# Mutating a minibinder against a Haloferacales cupin

The target is a cupin domain-containing protein from Haloferacales: MSDTGDPEAVVKRADAVASEPVDAAEGLSKAVLLDESDGAPNFAMRRFELAAGAEVPRHTNAVEHEQYVLSGEYVVGIGDEEHRVSPGDALLIPAGVEHWYRNAGDEPGAFICAVPNGDDTIELVE

The starting design is a 68-residue minibinder: QNYNYTFEEGRALYERVRKKAPYSEAKIVLAILKDLRRKKGGLLSKKQREELEAMIKRVQMIVDLAGP

Predicted starting complex, target first:
């Protein structure tokens, strides 16, 4: 039934997708807002929430990430540069480029992350 | 049929994914390490249990960073 080939609009209300703790990174949680299961064949849209002072360790992804800051203040390492970003800022993390994040504020923050579908490859950088 | 991994086999699988892994592989190794903890955690030494928890935490991070 749902696989008829006809595109269907999907609208999810703000409280429809709960964020779930990401146990490997203290203070990080993730909500998958839209992805292939909703009929989005090319990209997944996720929301990440990061507690004050929490960090995402240095790593690379085989695919690019496009990100948009909803709230909070972050320091983001991209390659050999550091960037302080605020709500309304957009970031491109190119495929293969080392990056890390830190919530530099004293309140929880959140950002949107769009990523191509597919079996990504992660490299953690020591 | 489920295979019962030894601690050393779990560590070897972990070493293959601990720095760089596709999401699909990291998920498999994570499941194996969690199964090892469940089935054999009480039989491991304190050092082995601490290592296993650290391995699970690291592979979980990879899965979380790579997944949709």
């Amino acid at each position: 039934m749902s696989d008829t080939g006809d595109p269907e609009a999907v609208v999810k209300r703000a409280d429809a997708v709960a964020s779930e703790p990401v146990d490997a990174a203290e203070g990080l949680s993730k909500a998958v807002l839209l992805d292939e299961s909703d009929g989005a064949p090319n990209f997944a849209m996720r929301r990440f929430e990061l507690a004050a002072g929490a960090e995402v360790p240095r790593h690379t992804n085989a695919v690019e990430h496009e990100q948009y800051v909803l709230s909070g203040e972050y320091v983001v390492g991209i390659g050999d540069e550091e960037h302080r970003v605020s709500p309304g800022d957009a970031l491109l993390i190119p495929a293969g480029v080392e990056h890390w994040y830190r919530n530099a504020g004293d309140e929880p923050g959140a950002f949107i992350c769009a990523v191509p579908n597919g079996d990504d490859t992660i490299e953690l950088v020591e | 049929q489920n295979y019962n991994y030894t601690f050393e086999e779990g560590r070897a699988l972990y070493e293959r994914v601990r720095k760089k892994a596709p999401y699909s592989e990291a998920k498999i190794v994570l499941a194996i390490l969690k199964d090892l903890r469940r089935k054999k955690g009480g039989l491991l030494s304190k050092k082995q249990r601490e290592e296993l928890e650290a391995m699970i935490k690291r592979v979980q991070m990879i899965v979380d960073l790579a997944g949709p």

The site combines the target's C-terminal stretch, Asp119 to Glu126, its Val22–Ala24 loop, and strands bearing Arg46, Phe48, His59, His99 and Tyr101. At the outset, binder residues 19–24 run along the C-terminal stretch, making backbone hydrogen bonds. The binder's third helix lies against target Ile122 and Leu124 and leads into a short tail, residues 66–68.

All structures and outcomes here are computed rather than measured, with each effect drawn from a comparison of predicted interfaces. Each mutant is judged against the parent, the best design up to that point.

## The third helix and the strand region

D64P replaces binder Asp64, which rests against target Val22 near the end of the third helix. By the model's reckoning, this mutant is a weaker binder than the parent. It cannot be placed reliably on the target, perhaps because proline, lacking an amide hydrogen, disturbs the helix's last turn.

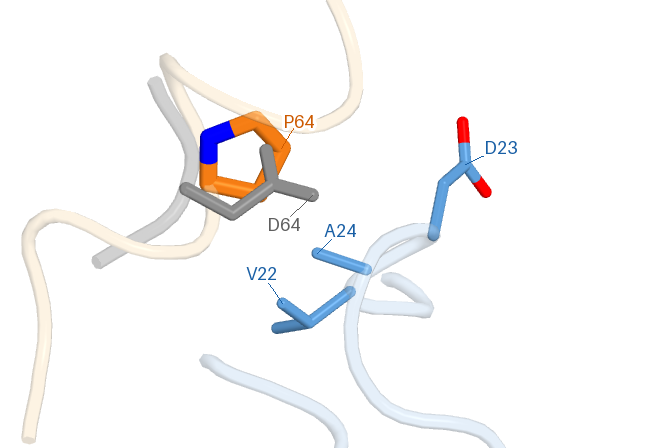
D64P beside target Val22, Asp23 and Ala24, with the old side chain gray, the new one orange and target residues blue. Each close-up shows one of several predicted models, with close polar atoms joined by dashes; the text counts only contacts that most of the models share.

A21M and A66F come together. Binder Ala21 pairs its backbone with target Ile122, and Ala66 in the tail touches that same residue. The predicted classification is affinity-reducing. No dependable binding mode emerges; either larger side chain could crowd the interface, but their effects cannot be separated.

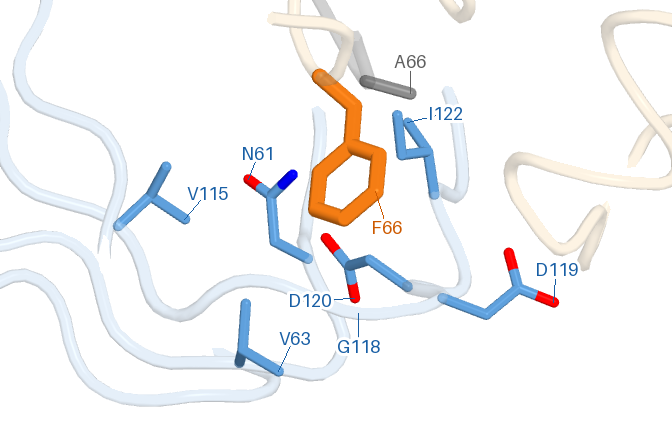
A66F with target Asn61, Val115, Asp120 and Ile122.

R18K changes a binder loop arginine that only grazes target Leu124 and Glu126. Predicted binding stays level, and the parent is kept. Lysine just brushes target Leu124, and exchanging one positive side chain for another at the rim probably matters little.

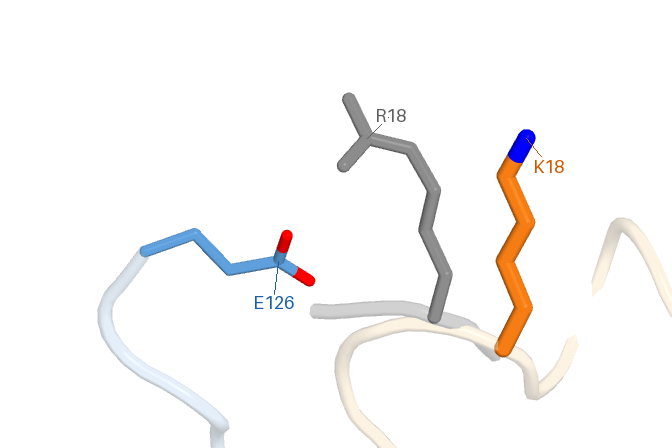
R18K near target Glu126.

A21Y alters the binder alanine whose backbone pairs with target Ile122, this time alone. The model suggests that affinity ends up lower than before. The complex becomes uncertain, as it does in the methionine-containing mutant, so this strand position may have little room for bulk.

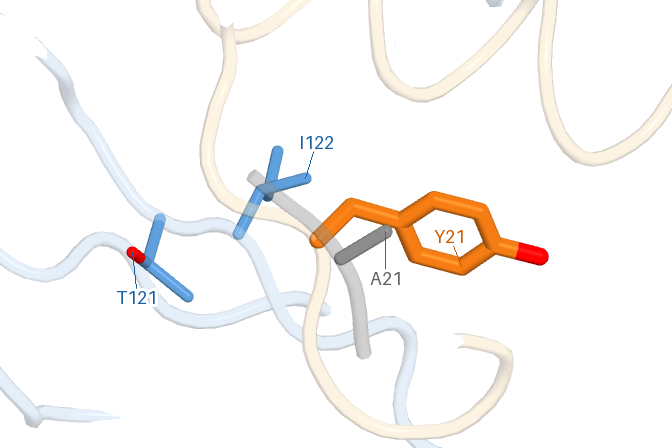
A21Y beside target Thr121 and Ile122.

## The tail and the helix leading into it

P68T replaces the binder's terminal proline, whose backbone hydrogen-bonds to target Lys30. By the model's reckoning, this is a far stronger binder, and it becomes the parent. The pose shifts: Thr68 lies against target Phe48, and its backbone bonds to target His99 and Tyr101. Binder Gly67 gains a backbone bond to target Asp120, while binder Leu65 loses contact with target Ile122. Removing the proline ring plausibly frees the tail to settle into a pocket among the target's strands.

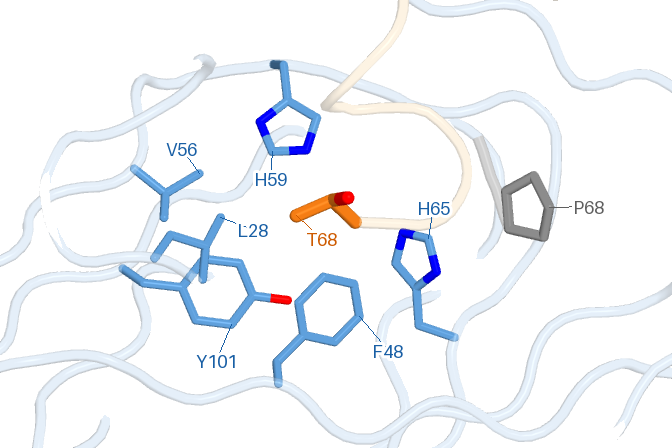
P68T, with the old binder laid onto the new pose, among target Phe48, Val56, His59 and Tyr101.

R58K and L65T both fall in the third helix. Binder Arg58 leans on target Leu124 and forms a salt bridge with Glu126; binder Leu65 contacts target Ala24 and His59, with a backbone bond to Asn61. The pair is predicted to be strongly affinity-reducing. With no trustworthy pose, I can only suspect the loss of arginine's reach, leucine's nonpolar surface, or both.

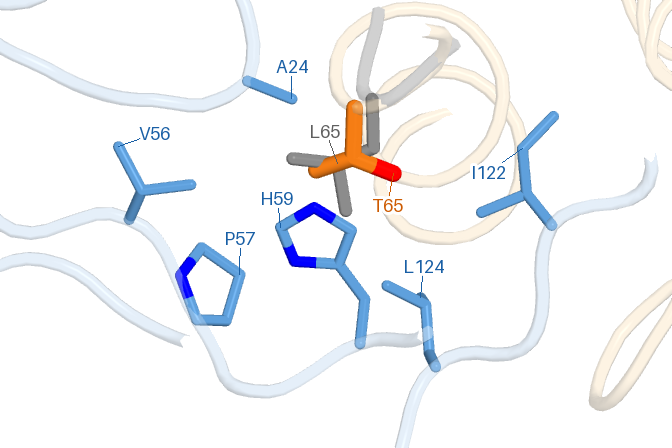
L65T among target Ala24, His59, Ile122 and Leu124.

L65K changes only that leucine, next to target Ala24 and His59. Predicted binding drops sharply. The binder again has no reliable placement, probably because a charge is costly in these largely nonpolar surroundings.

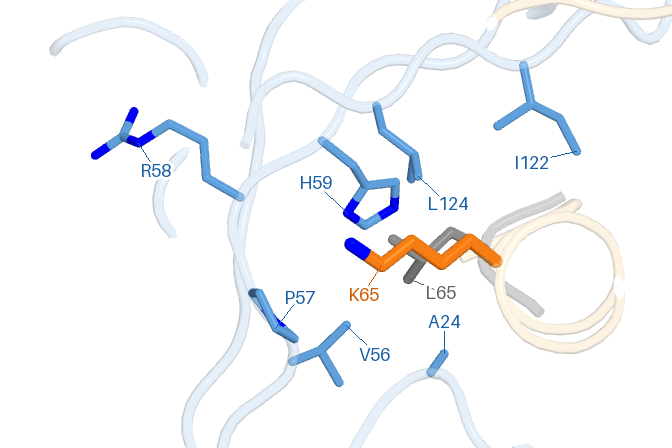
L65K with target Ala24, Val56, Pro57 and His59.

L65V puts a shorter, branched side chain at the same contact. The model suggests that affinity remains about where it was, so leucine stays. Val65 touches target Val56, Pro57 and His59. Meanwhile, binder Tyr23 and Ser24 trade their hydrogen bonds to target Asp119 for backbone bonds to Asp120, and the tyrosine meets target Ile122. Nonpolar character seems to matter more at binder position 65 than exact shape.

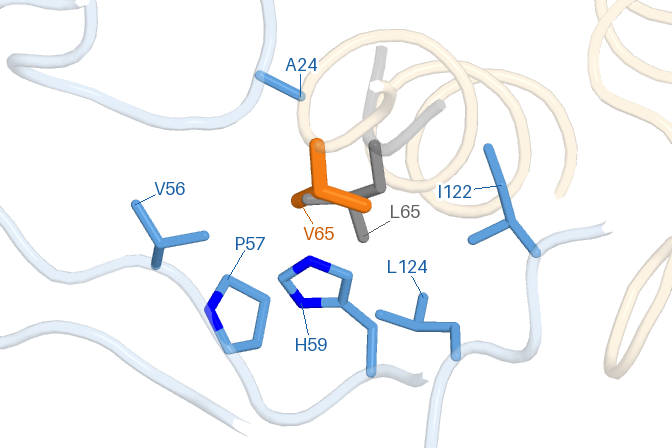
L65V with target Val56, Pro57 and His59.

I62W and D64F introduce aromatic rings into the helix. Binder Ile62 sits on target Ile122 and Leu124. In this parent, Asp64 lies along target residues 22–24 and hydrogen-bonds to the backbone of Asp23 and Ala24, despite Asp23's like charge. The computed classification is strongly affinity-reducing. No convincing pose remains. Tryptophan may be too large, and phenylalanine cannot make aspartate's hydrogen bonds, but neither is tested alone.

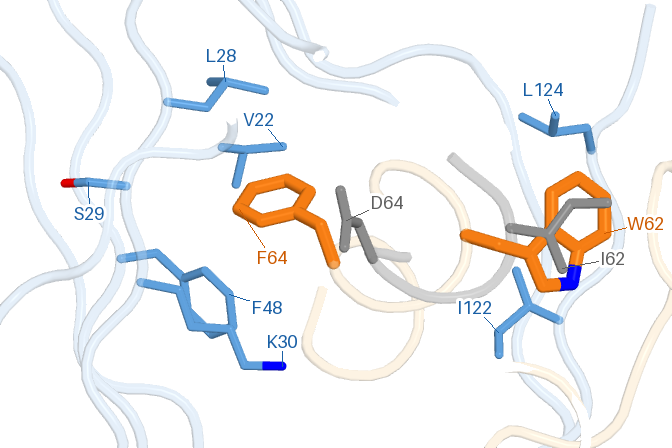
D64F and I62W with target Val22, Leu28, Ile122 and Leu124.

## Around target Asp119 and Asp120

S24T adds a methyl group to binder Ser24, which bonds to target Asp119 through both backbone and side chain at the start of the second helix. Modelled binding holds steady, and serine is retained. Threonine keeps both bonds and adds some packing against the aspartate, apparently to little effect.

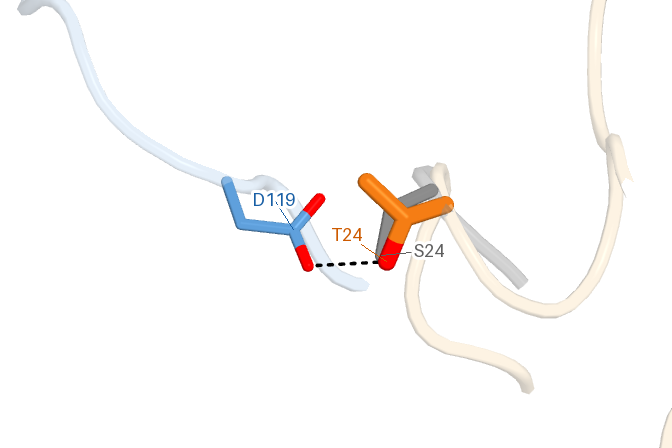
S24T beside target Asp119.

G67S gives a side chain to the tail glycine, whose backbone bonds to target Arg46 and Asp120. The model puts affinity lower than before. Both bonds survive and serine also touches target Val115, so the contacts do not explain the loss. The tail may need a backbone conformation that glycine adopts more easily.

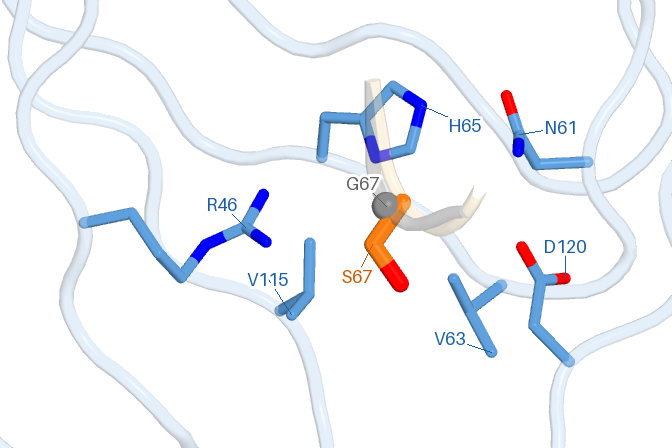
G67S among target Arg46, Val115 and Asp120.

P22S replaces a binder strand proline that makes only glancing contact with target Asp119, Asp120 and Thr121. By the model's reckoning, the mutant binds more strongly, and it becomes the parent, carrying P68T too. Serine's contacts are just as faint and offer no explanation. A less constrained backbone might help its neighbours pair with the target.

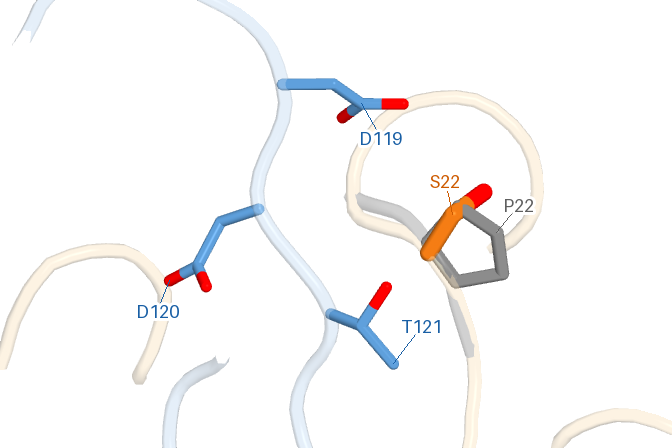
P22S alongside target Asp119, Asp120 and Thr121.

S24R and R38E both alter the second helix, where Ser24 bonds to target Asp119 and binder Arg38 has no persistent partner on the target. The prediction classes this mutant as affinity-reducing. Binder Arg24 keeps the backbone bond and rests against the aspartate but loses the side-chain hydrogen bond, while Glu38 likewise finds no lasting target contact. This mutant alone cannot apportion the loss.

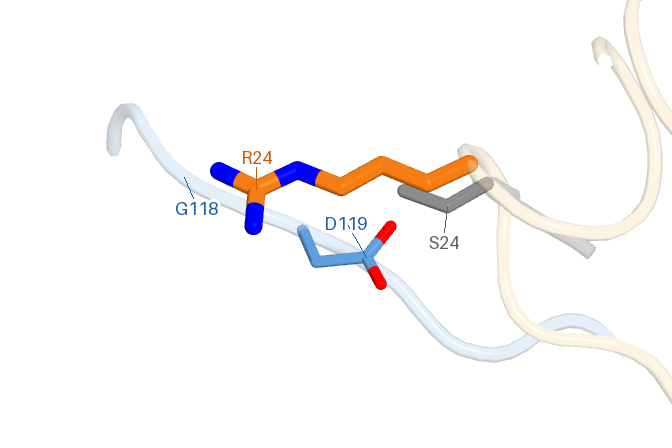
S24R near target Gly118 and Asp119.

S24R by itself isolates the change at the serine bonded to target Asp119. Predicted binding drops, so R38E is not needed for a loss. Arginine keeps the backbone bond, packs against the aspartate and forms a salt bridge with it. In this parent, a flexible ion pair apparently does not make up for the short hydroxyl bond.

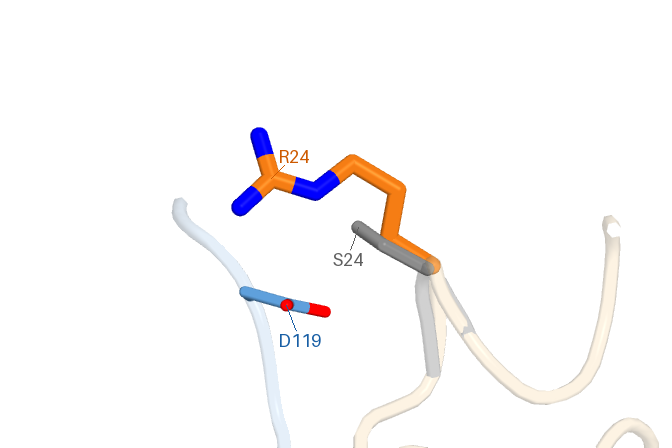
S24R beside target Asp119.

## The tail pocket and the target's C-terminal stretch

Y23H and T68L change separate parts of the interface. Binder Tyr23 makes backbone bonds to target Asp119 and Asp120 and lies against the latter; binder Thr68 touches target Phe48, with backbone bonds to His99 and Tyr101. The model suggests higher affinity than before, and both mutations are carried forward. His23 keeps the tyrosine's contacts. Leu68 retains its backbone bonds, adds one to target His59, and nestles among target Phe48, Val56, Tyr101 and Phe111. Better filling of this hydrophobic pocket is a plausible reason, though no mutant separates the two changes.

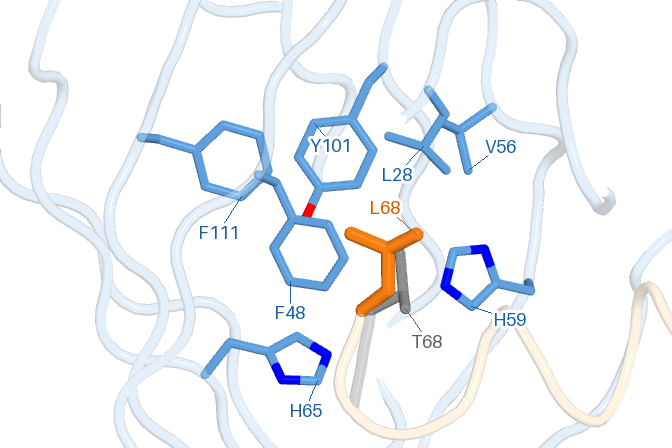
T68L among target Phe48, Val56, His59, Tyr101 and Phe111.

G67I puts a branched side chain on the binder glycine that bonds to target Arg46 and Asp120. By the model's reckoning, this is a much weaker binder than the parent. Isoleucine contacts target Arg46, Val115 and Asp120, but the backbone bond to Asp120 disappears, as does binder Leu68's bond to target His59. Taken with the serine result, this suggests that a side chain here interferes with seating the tail.

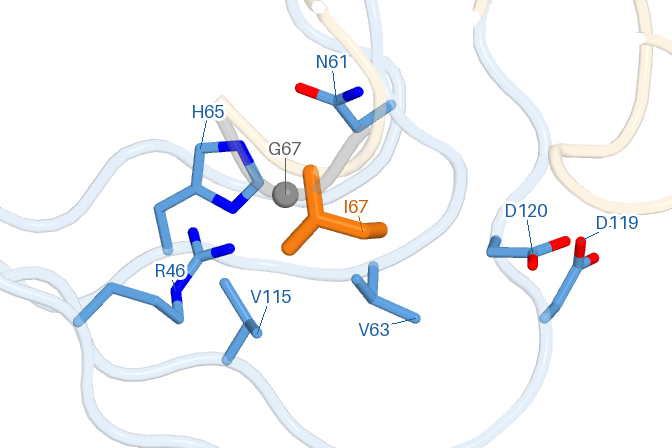
G67I among target Arg46, Val115 and Asp120.

S24R is now made in the parent carrying His23 and Leu68, where serine still bonds to target Asp119. The predicted classification is affinity-neutral, and the parent stands. Arginine makes the same contacts as in the earlier single mutant, while binder Asp64 loses its bond to the backbone of target Ala24. The contacts do not explain the milder result; arginine's cost seems to depend on the rest of the binder.

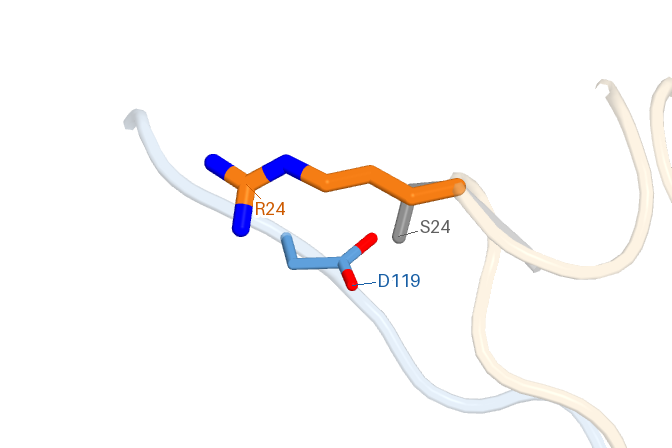
S24R with target Asp119.

K20Q and I62T alter binder Lys20, which lies across target Thr121 and Glu123, and binder Ile62, which covers target Ile122 and Leu124. Predicted binding falls steeply. Glutamine preserves the lysine's contacts, whereas threonine no longer reaches target Leu124. Lost hydrophobic packing could be responsible, as could removing a positive charge beside target Glu123.

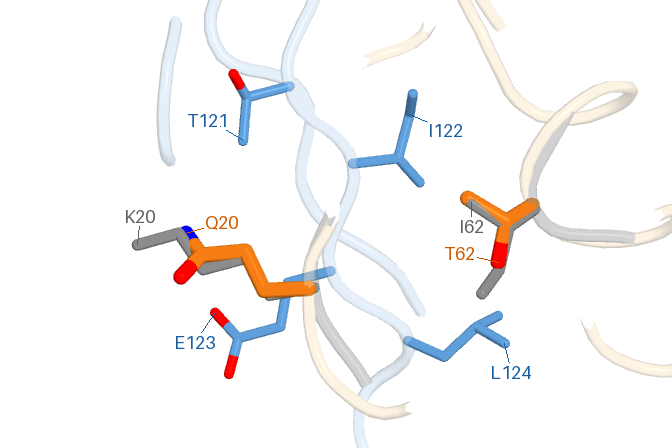
K20Q and I62T with target Thr121, Ile122, Glu123 and Leu124.

## The interface as a whole

The best design carries P22S, Y23H and P68L, the last reached by way of threonine. It has a confidently modelled interface and is predicted to bind far better than the start.

Its sequence is: QNYNYTFEEGRALYERVRKKASHSEAKIVLAILKDLRRKKGGLLSKKQREELEAMIKRVQMIVDLAGL

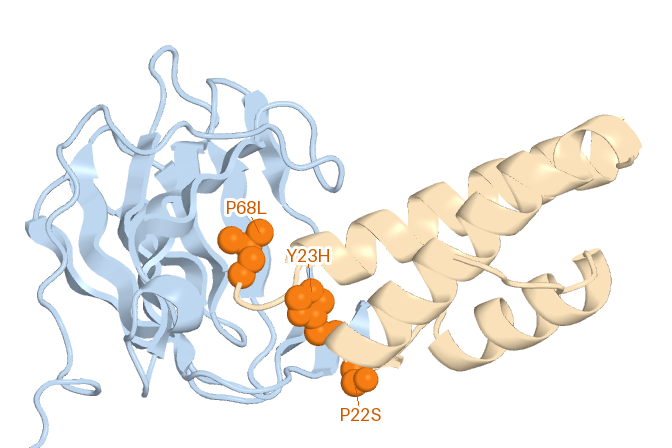
The whole final complex, with the target pale blue, the binder pale orange and side chains that differ from the start as orange spheres.

The predictions favor a tail that enters the pocket lined by target Phe48, Val56, Tyr101 and Phe111. The best version has leucine at binder position 68, with its backbone bonded to target His59, His99 and Tyr101. Just before it, glycine at 67 bonds to target Arg46 and Asp120.

Along the target's C-terminal stretch, they favor backbone pairing through binder residues 19, 21 and 23, with a small alanine at 21 and serine at 22. At binder position 24, serine or threonine supplies a hydroxyl for target Asp119, and arginine is at best neutral.

In the binder's third helix, the favored designs keep nonpolar Met61 and Ile62 over the patch formed by target Ile122 and Leu124, and leucine or valine at 65 against target His59. They also keep binder Arg58 paired with target Glu126 and binder Asp64 bonded to the target's Asp23–Ala24 backbone. The individual importance of binder positions 58, 61 and 62 remains untested.

The predictions argue against proline at binder positions 22, 64 and 68, bulk at 21, lysine at 65, and replacing the glycine at 67.